Side-chain swaps in a nanobody against a bacterial XRE family transcriptional regulator

Target: MIVYDKFWETMKRCEESTYTLINHYNISSGTIDRIRKGQGITTAKLDDFCQIFHCRVEDLITYVEPADGEPHSPYSEKSPK

Starting nanobody: QVQLQESGGGLVQAGGSLRLSCAASGSTFSRNRVGWYRQAPGKEREFVATIYVFGNLKYADSVKGRFTISRDNAKNTVYLQMNSLKPEDTAVYYCAVRGGPDSRSGELYYYWGQGTQVTVSS

This is the structural model for those sequences.
């Protein structure tokens, strides 16, 4: 599963905030909300954040292997519409 | 490494105009947040203007409506157009670029130019 723990750390290190992302970079509050909830975002949004922070994708997201026996998307569950 | 050089400072009469330039080597400004700052003798360095990566602008209240920050990607240069200059605008003007955090140390780098003197006579 993809986690965003590094996104929040990188934002703070760059002296940015959710306020500055929305108001100085025109990032939607919906994108921020998806990141807070651990939900997916597009690779276009990852590109935007790499430009804002001058960082690499690995400074935004991490793949974490599920614990043994836990289901994981995209192969074990369908996303609801 | 980013190296910055300011130019375009000088002596000007009140009400006049100057255009400052900040040229970078080692990277492109199109991917950087770039700011202008100024420091008068005996005062702390203060914020003047910023251009953000996607083009949003921010100005200090004291210069709003008189100063314009802009970027020329072809020349890798950021400008500060200063109109209606006042004696209180007299200062050394610095450009600064915020780099990204080092992925290992986490340190945020700022790169500063050496500054250019602006003197506004009454």
């Amino acid at each position: 599963m993809i986690v965003y723990d590094k996104f929040w750390e990188t934002m703070k290190r760059c002296e940015e905030s959710t306020y500055t992302l929305i108001n100085h970079y025109n990032i939607s509050s919906g994108t921020i909300d998806r990141i807070r909830k651990g939900q997916g975002i597009t690779t276009a949004k990852l590109d935007d954040f790499c430009q804002i922070f001058h960082c690499r994708v690995e400074d935004l997201i991490t793949y974490v292997e599920p614990a043994d026996g836990e289901p994981h998307s995209p192969y074990s569950e369908k996303s609801p519409k | 490494q980013v190296q910055l050089q300011e130019s375009g400072g000088g002596l000007v009469q009140a009400g006049g105009s100057l255009r400052l330039s900040c040229a970078a080597s080692g990277s492109t400004f199109s991917r950087n947040r770039v700011g202008w700052y100024r420091q008068a003798p005996g005062k702390e360095r203060e914020f003047v203007a910023t251009i953000y990566v996607f083009g949003n602008l921010k100005y200090a209240d004291s210069v709003k409506g008189r100063f314009t920050i802009s970027r020329d990607n072809a020349k890798n240069t950021v400008y500060l157009q200063m109109n209606s200059l006042k004696p209180e605008d007299t200062a050394v003007y610095y450009c600064a670029v915020r780099g990204g955090p080092d992925s290992r140390s986490g340190e945020l780098y700022y790169y500063w130019g050496q500054g250019t003197q602006v003197t506004v006579s009454s």

The site spans helical target residues, including Arg13, Cys14, His24, Tyr25, Asp48, Gln51, Ile52 and Asp59, and loop residues, including Glu15, Glu16, His54 and Cys55. All three nanobody binding loops, CDR1 to CDR3, reach it.

Every structure here, and every gain, loss or tie, is calculated rather than measured. Each round alters the working design, the best so far. Numbering is sequential along each chain, and residues are the nanobody's unless marked as the target's.

1. Q: Do arginine 31 to histidine and tyrosine 52 to valine make a weaker predicted binder? A: Yes, much weaker. Originally, the Arg31 backbone hydrogen-bonds to target His54, while Tyr52 lies against target His24 and Tyr25 and hydrogen-bonds to the former. The variant cannot be placed reliably. Valine may be too short to replace the ring, but either swap could be responsible.

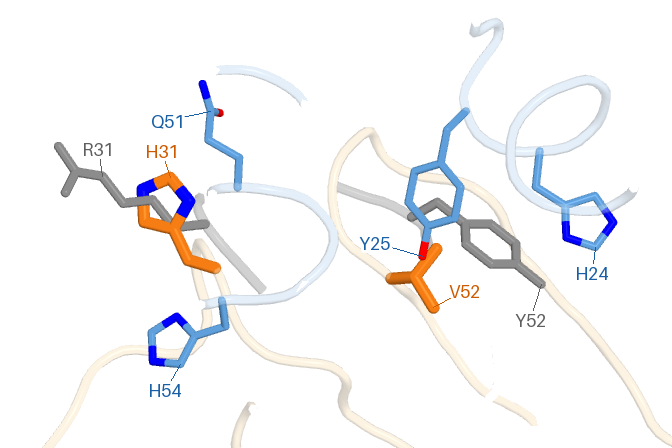
Arginine 31 to histidine and tyrosine 52 to valine near target His24, Tyr25 and His54, with old side chains gray, new ones orange and target residues blue. Here and below, any dashes link polar atoms that lie close in one sampled model; the text counts only contacts that most of the models share.

2. Q: Do asparagine 32 to histidine and leucine 108 to valine weaken predicted binding? A: No, they strengthen it, and both enter the working design. His32 rests against target His54, which asparagine only grazed. Position 108 shifts from target Cys14 and Glu15 to Arg13 and Cys14, and the Gly106 backbone gains a hydrogen bond to target Arg13. CDR3 may sit more snugly, though neither swap is tested alone.

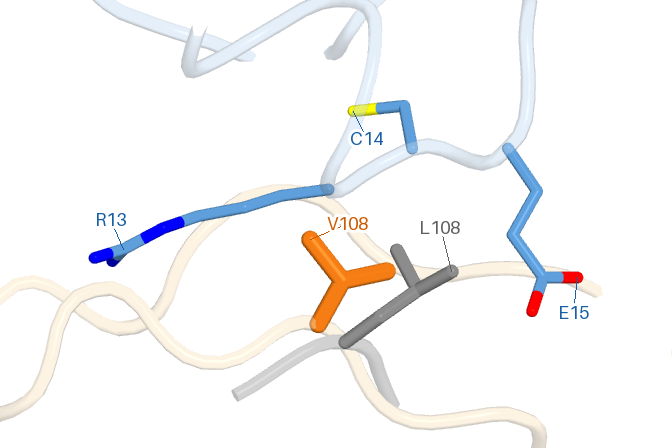
Leucine 108 to valine beside target Arg13, Cys14 and Glu15.

3. Q: Up, down or flat: where do phenylalanine 29 to leucine and lysine 58 to glutamate send predicted binding? A: Up, and both are kept. Position 29 has no lasting target contact either way. Glu58 settles against target His24, which lysine scarcely reached, and Arg33 gains a hydrogen bond to the target's Glu15 backbone. An acid may suit that histidine, but the credit cannot be divided.

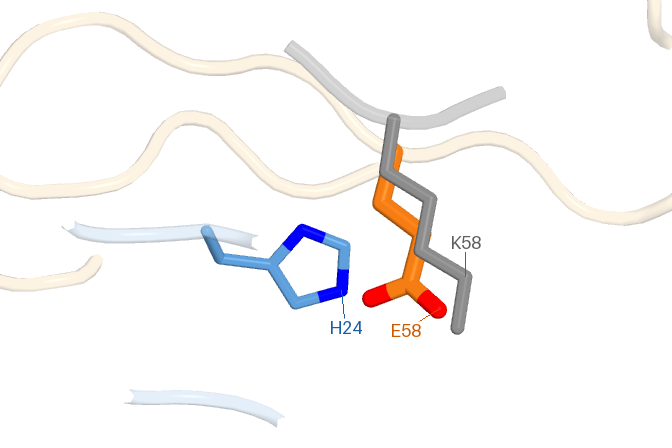
Lysine 58 to glutamate beside target His24.

4. Q: Does arginine 98 to lysine outperform the working design in predicted binding? A: No, it underperforms. Arg98 forms a salt bridge with target Glu16, hydrogen-bonds to the target backbone at Cys14 and Ile52, and leans on that cysteine. Lysine keeps the bridge and the Cys14 bond but loses the rest. Its single amino group probably cannot span as many partners as arginine's branched tip.

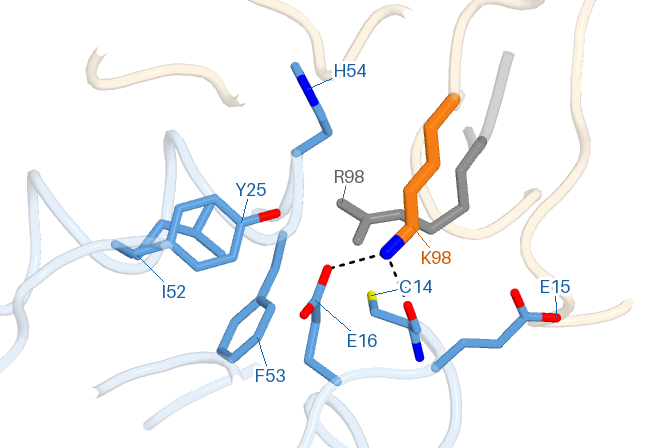
Arginine 98 to lysine among target Cys14, Glu16 and Ile52.

5. Q: Is the predicted effect of arginine 31 to glutamine with tyrosine 52 to histidine positive, negative or null? A: Negative. Gln31 makes a backbone hydrogen bond to target His54, and His52 still lies against target His24 and Tyr25, adding a bond to the latter. Elsewhere, Arg33 and Asn56 each lose a bond to the target backbone, which may outweigh the local gains.

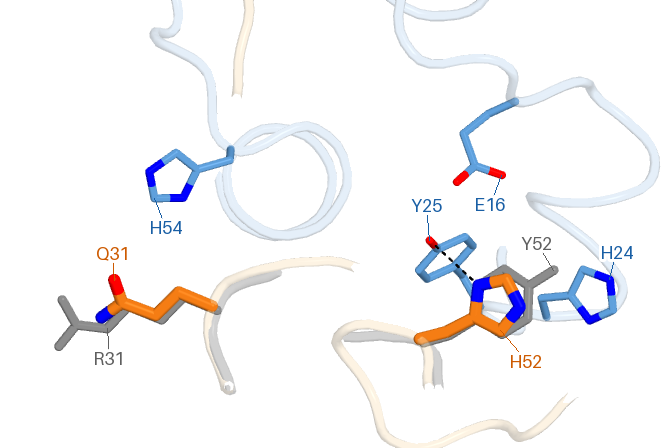
Tyrosine 52 to histidine and arginine 31 to glutamine near target His24, Tyr25 and His54.

6. Q: Might arginine 98 to lysine with tyrosine 109 to arginine give a weaker predicted binder? A: Not weaker, just about equivalent, so the working design stands. Lys98 again loses the bond to target Ile52. Comparison with round 4 suggests that Arg109 offsets the cost, but neither residue at 109 touches the target consistently, so the contacts do not show how.

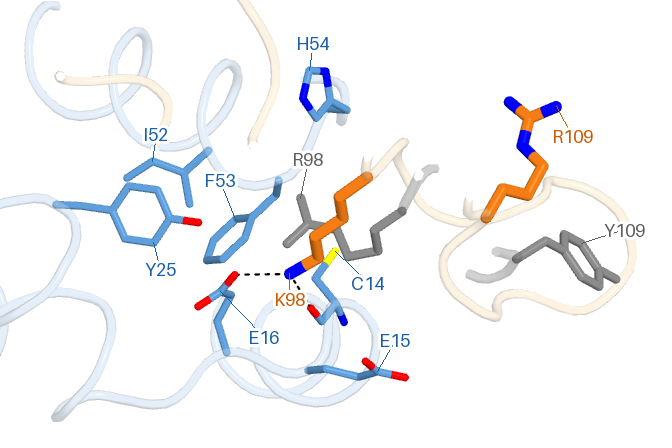
Arginine 98 to lysine and tyrosine 109 to arginine, with target Cys14, Glu16 and Ile52.

7. Q: Does phenylalanine 54 to methionine weaken predicted binding? A: Yes, greatly. Phe54 in CDR2 nestles against target Tyr25, Asp48, Gln51 and Ile52, and methionine loses the glutamine. Both side chains are hydrophobic, so shape is the likely difference: a flat, rigid ring covers this patch better than a flexible chain.

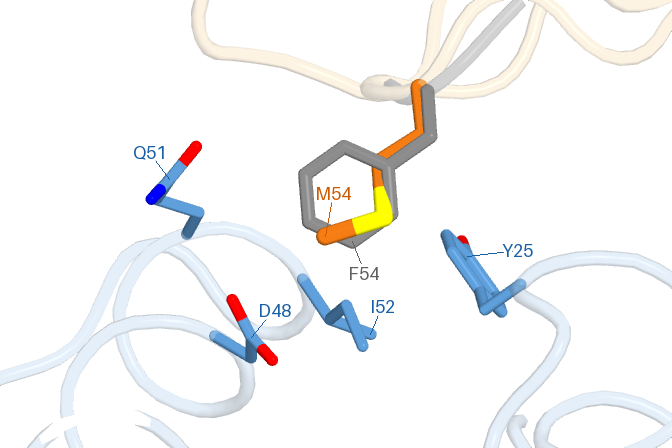
Phenylalanine 54 to methionine among target Tyr25, Asp48, Gln51 and Ile52.

8. Q: Do valine 53 to phenylalanine and arginine 98 to valine move predicted binding up, down or nowhere? A: Far down, with no dependable pose. Valine cannot supply Arg98's salt bridge or side-chain hydrogen bonds, and a ring at 53 might crowd target Gln51, where Val53 rests. Either could contribute.

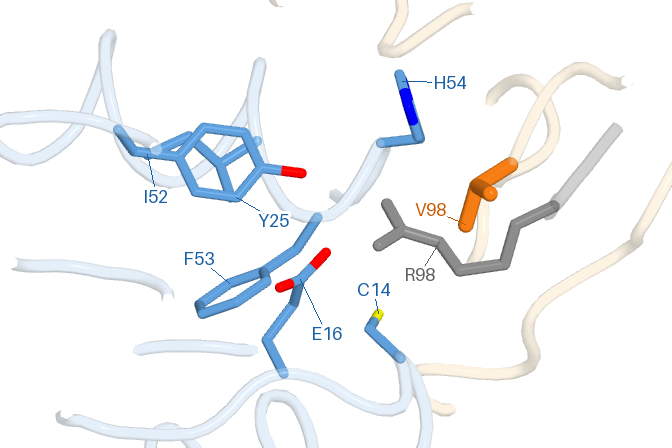
Arginine 98 to valine near target Cys14, Glu16 and Ile52.

9. Q: Is asparagine 56 to aspartate predicted to outperform the working design? A: Yes, and it is carried forward. Asp56 keeps the packing and hydrogen bond with target His24 but gives up a bond to the target's Asn23 backbone. Meanwhile, Arg33 gains a bond to the target's Cys14 backbone, and Val53 meets target Ile52. A charged acceptor may be a better partner for the histidine.

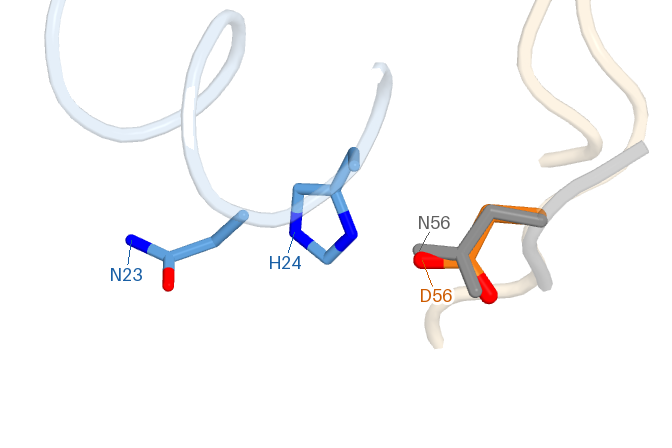
Asparagine 56 to aspartate beside target Asn23 and His24.

10. Q: Is tyrosine 110 to phenylalanine positive, negative or null for predicted affinity? A: Strongly negative. The ring still lies against target Glu15, but without its hydroxyl it cannot hydrogen-bond there. Arg33 also loses its salt bridge to that glutamate. Leaving a nonpolar ring beside a charged group with fewer partners is probably costly.

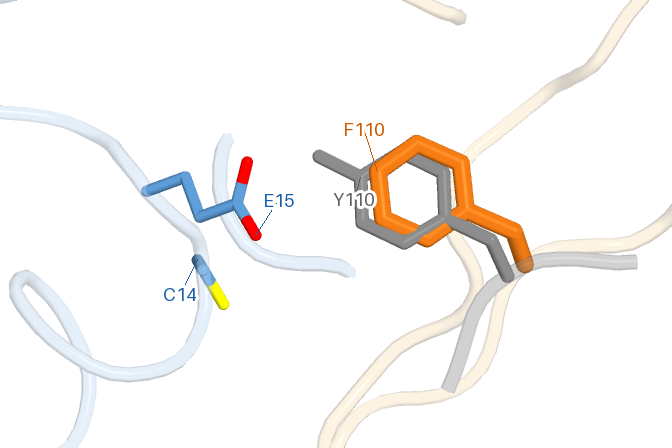
Tyrosine 110 to phenylalanine beside target Cys14 and Glu15.

11. Q: Would histidine 32 to threonine with glutamate 107 to tryptophan be a weaker binder in the model? A: Yes, far weaker. Thr32 gives up the contact with target His54. Trp107 lies against target Arg13, which glutamate only brushed, but the Ser105 backbone loses its bond to that arginine. The new packing apparently does not repay the losses.

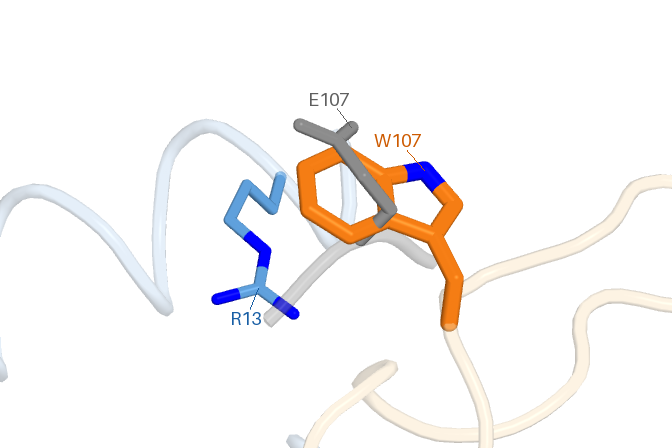
Glutamate 107 to tryptophan beside target Arg13.

12. Q: Do valine 53 to isoleucine and proline 101 to phenylalanine weaken predicted binding? A: Yes, severely. Ile53 extends to target Tyr25 and Gln51. Phe101 trades target Cys55 for Arg13 and adds a backbone bond to target His54. However, Phe54 leaves target Asp48, and Arg33 and Ser105 lose hydrogen bonds. The added bulk may displace better contacts.

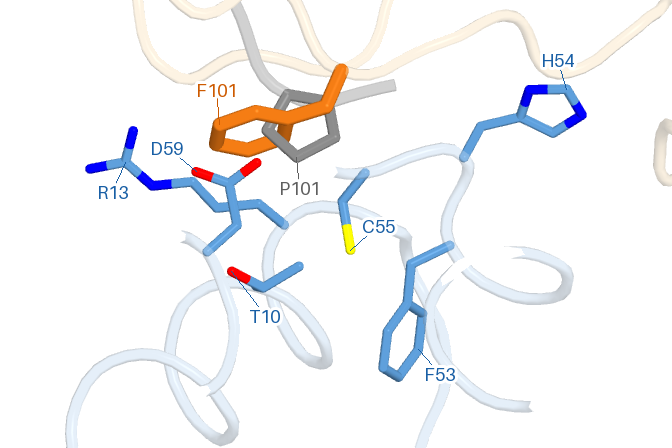
Proline 101 to phenylalanine among target Arg13, His54, Cys55 and Asp59.

13. Q: Up, down or flat: what do tyrosine 52 to asparagine and glycine 106 to leucine do to predicted binding? A: Sharply down, and no convincing pose emerges. Asparagine lacks the ring that covers target His24 and Tyr25, while leucine may distort the backbone that bonds to target Arg13. Their effects cannot be separated.

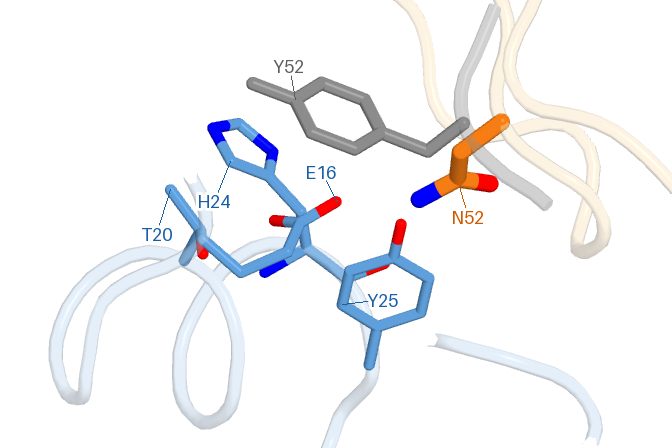
Tyrosine 52 to asparagine, overlaid on the earlier design's pose, near target His24 and Tyr25.

14. Q: Does tyrosine 52 to lysine beat the working design in predicted binding? A: No, it falls far short. Lys52 makes no stable target contact, and nearby Asp56 loses its bond to target His24. This lone swap suggests that the tyrosine ring both covers target His24 and Tyr25 and helps seat CDR2.

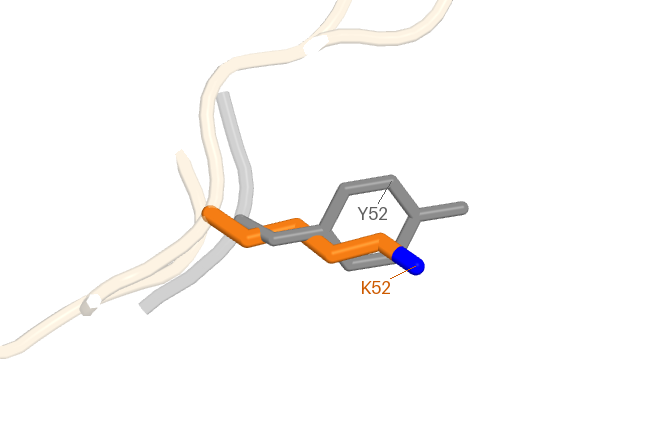
Tyrosine 52 to lysine, with the old binder overlaid on the new pose and no target residue near enough to draw.

15. Q: Are arginine 98 to phenylalanine and glycine 106 to tyrosine positive, negative or null for predicted affinity? A: Heavily negative, leaving the pose uncertain. Phenylalanine offers neither charge for target Glu16 nor side-chain hydrogen bonds. Tyrosine may also strain the loop at 106, so the blame is unresolved.

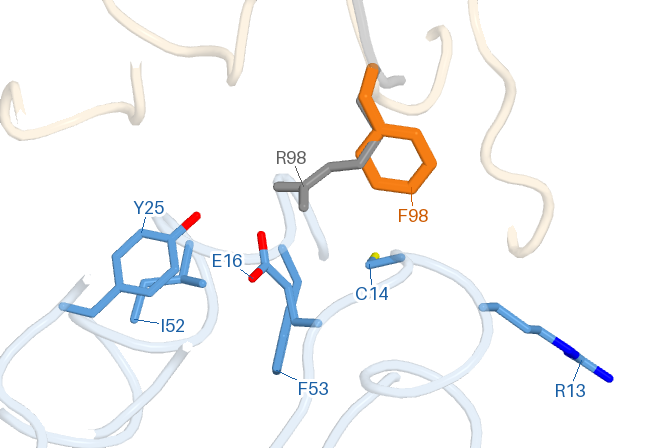
Arginine 98 to phenylalanine, overlaid on the earlier design's pose, near target Cys14, Glu16 and Ile52.

16. Q: Could valine 53 to glycine with tyrosine 110 to tryptophan make a weaker predicted binder? A: Not weaker, only comparable, and neither is kept. Gly53 loses contact with target Ile52. Trp110 retains both packing and a hydrogen bond with target Glu15. Arg33 loses its bridge to that glutamate, as in round 10, so the donor at 110 may be what distinguishes the two outcomes.

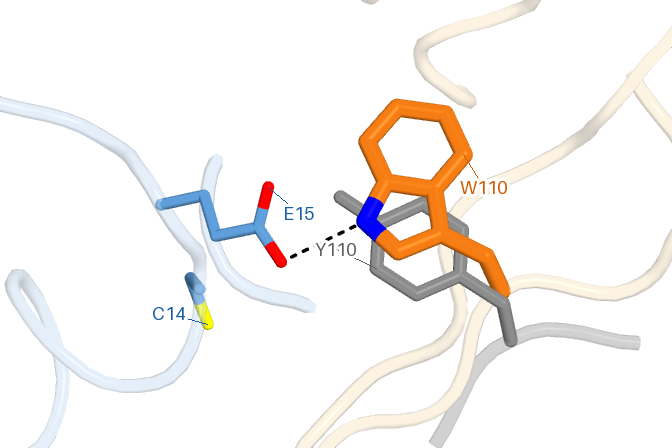
Tyrosine 110 to tryptophan beside target Cys14 and Glu15.

17. Q: Do glycine 99 to glutamate and glycine 100 to alanine weaken predicted binding? A: Yes, by a wide margin. Both glycines skim target Phe53. Ala100 now presses on target His54, but Glu99 finds no steady partner, and Arg33 and Val53 lose contacts. This stretch may need glycine's small size or flexibility.

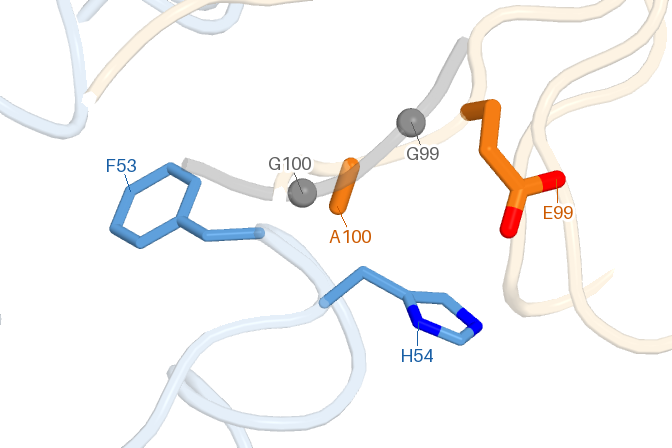
Glycine 100 to alanine and glycine 99 to glutamate near target Phe53 and His54.

The best design comes from round 9 and carries Leu29, His32, Asp56, Glu58 and Val108. It is predicted to bind far better than the start, with moderate confidence in the interface.

Final nanobody: QVQLQESGGGLVQAGGSLRLSCAASGSTLSRHRVGWYRQAPGKEREFVATIYVFGDLEYADSVKGRFTISRDNAKNTVYLQMNSLKPEDTAVYYCAVRGGPDSRSGEVYYYWGQGTQVTVSS

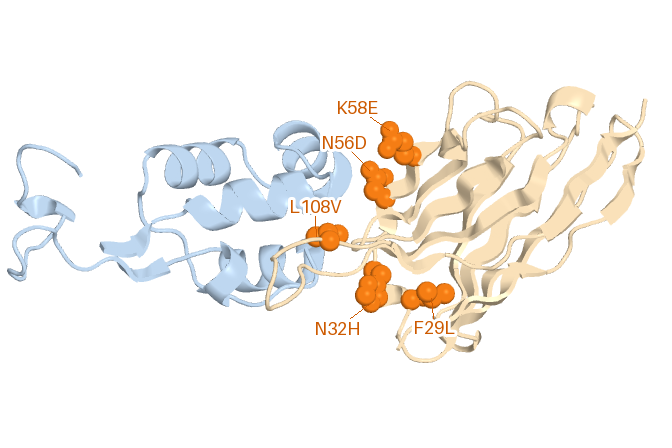
The final complex, with the target pale blue, the nanobody pale orange and side chains that differ from the start as orange spheres.

For this target, the predictions favor aromatic rings at Tyr52 and Phe54, on either side of a patch built around target Tyr25, with Asp56 bonding to target His24. Arg33 and Arg98 pair with the target's acidic Glu15–Glu16 loop and nearby backbone. Position 110 appears to need a ring that can donate a hydrogen bond to target Glu15. With support only from paired swaps, the predictions also favor His32 against target His54, compact Val108 and Pro101, and glycines at 99, 100 and 106. They argue against removing the rings at 52 or 54, putting nonpolar residues at 98, stripping the donor from 110, or adding bulk to the middle of CDR3.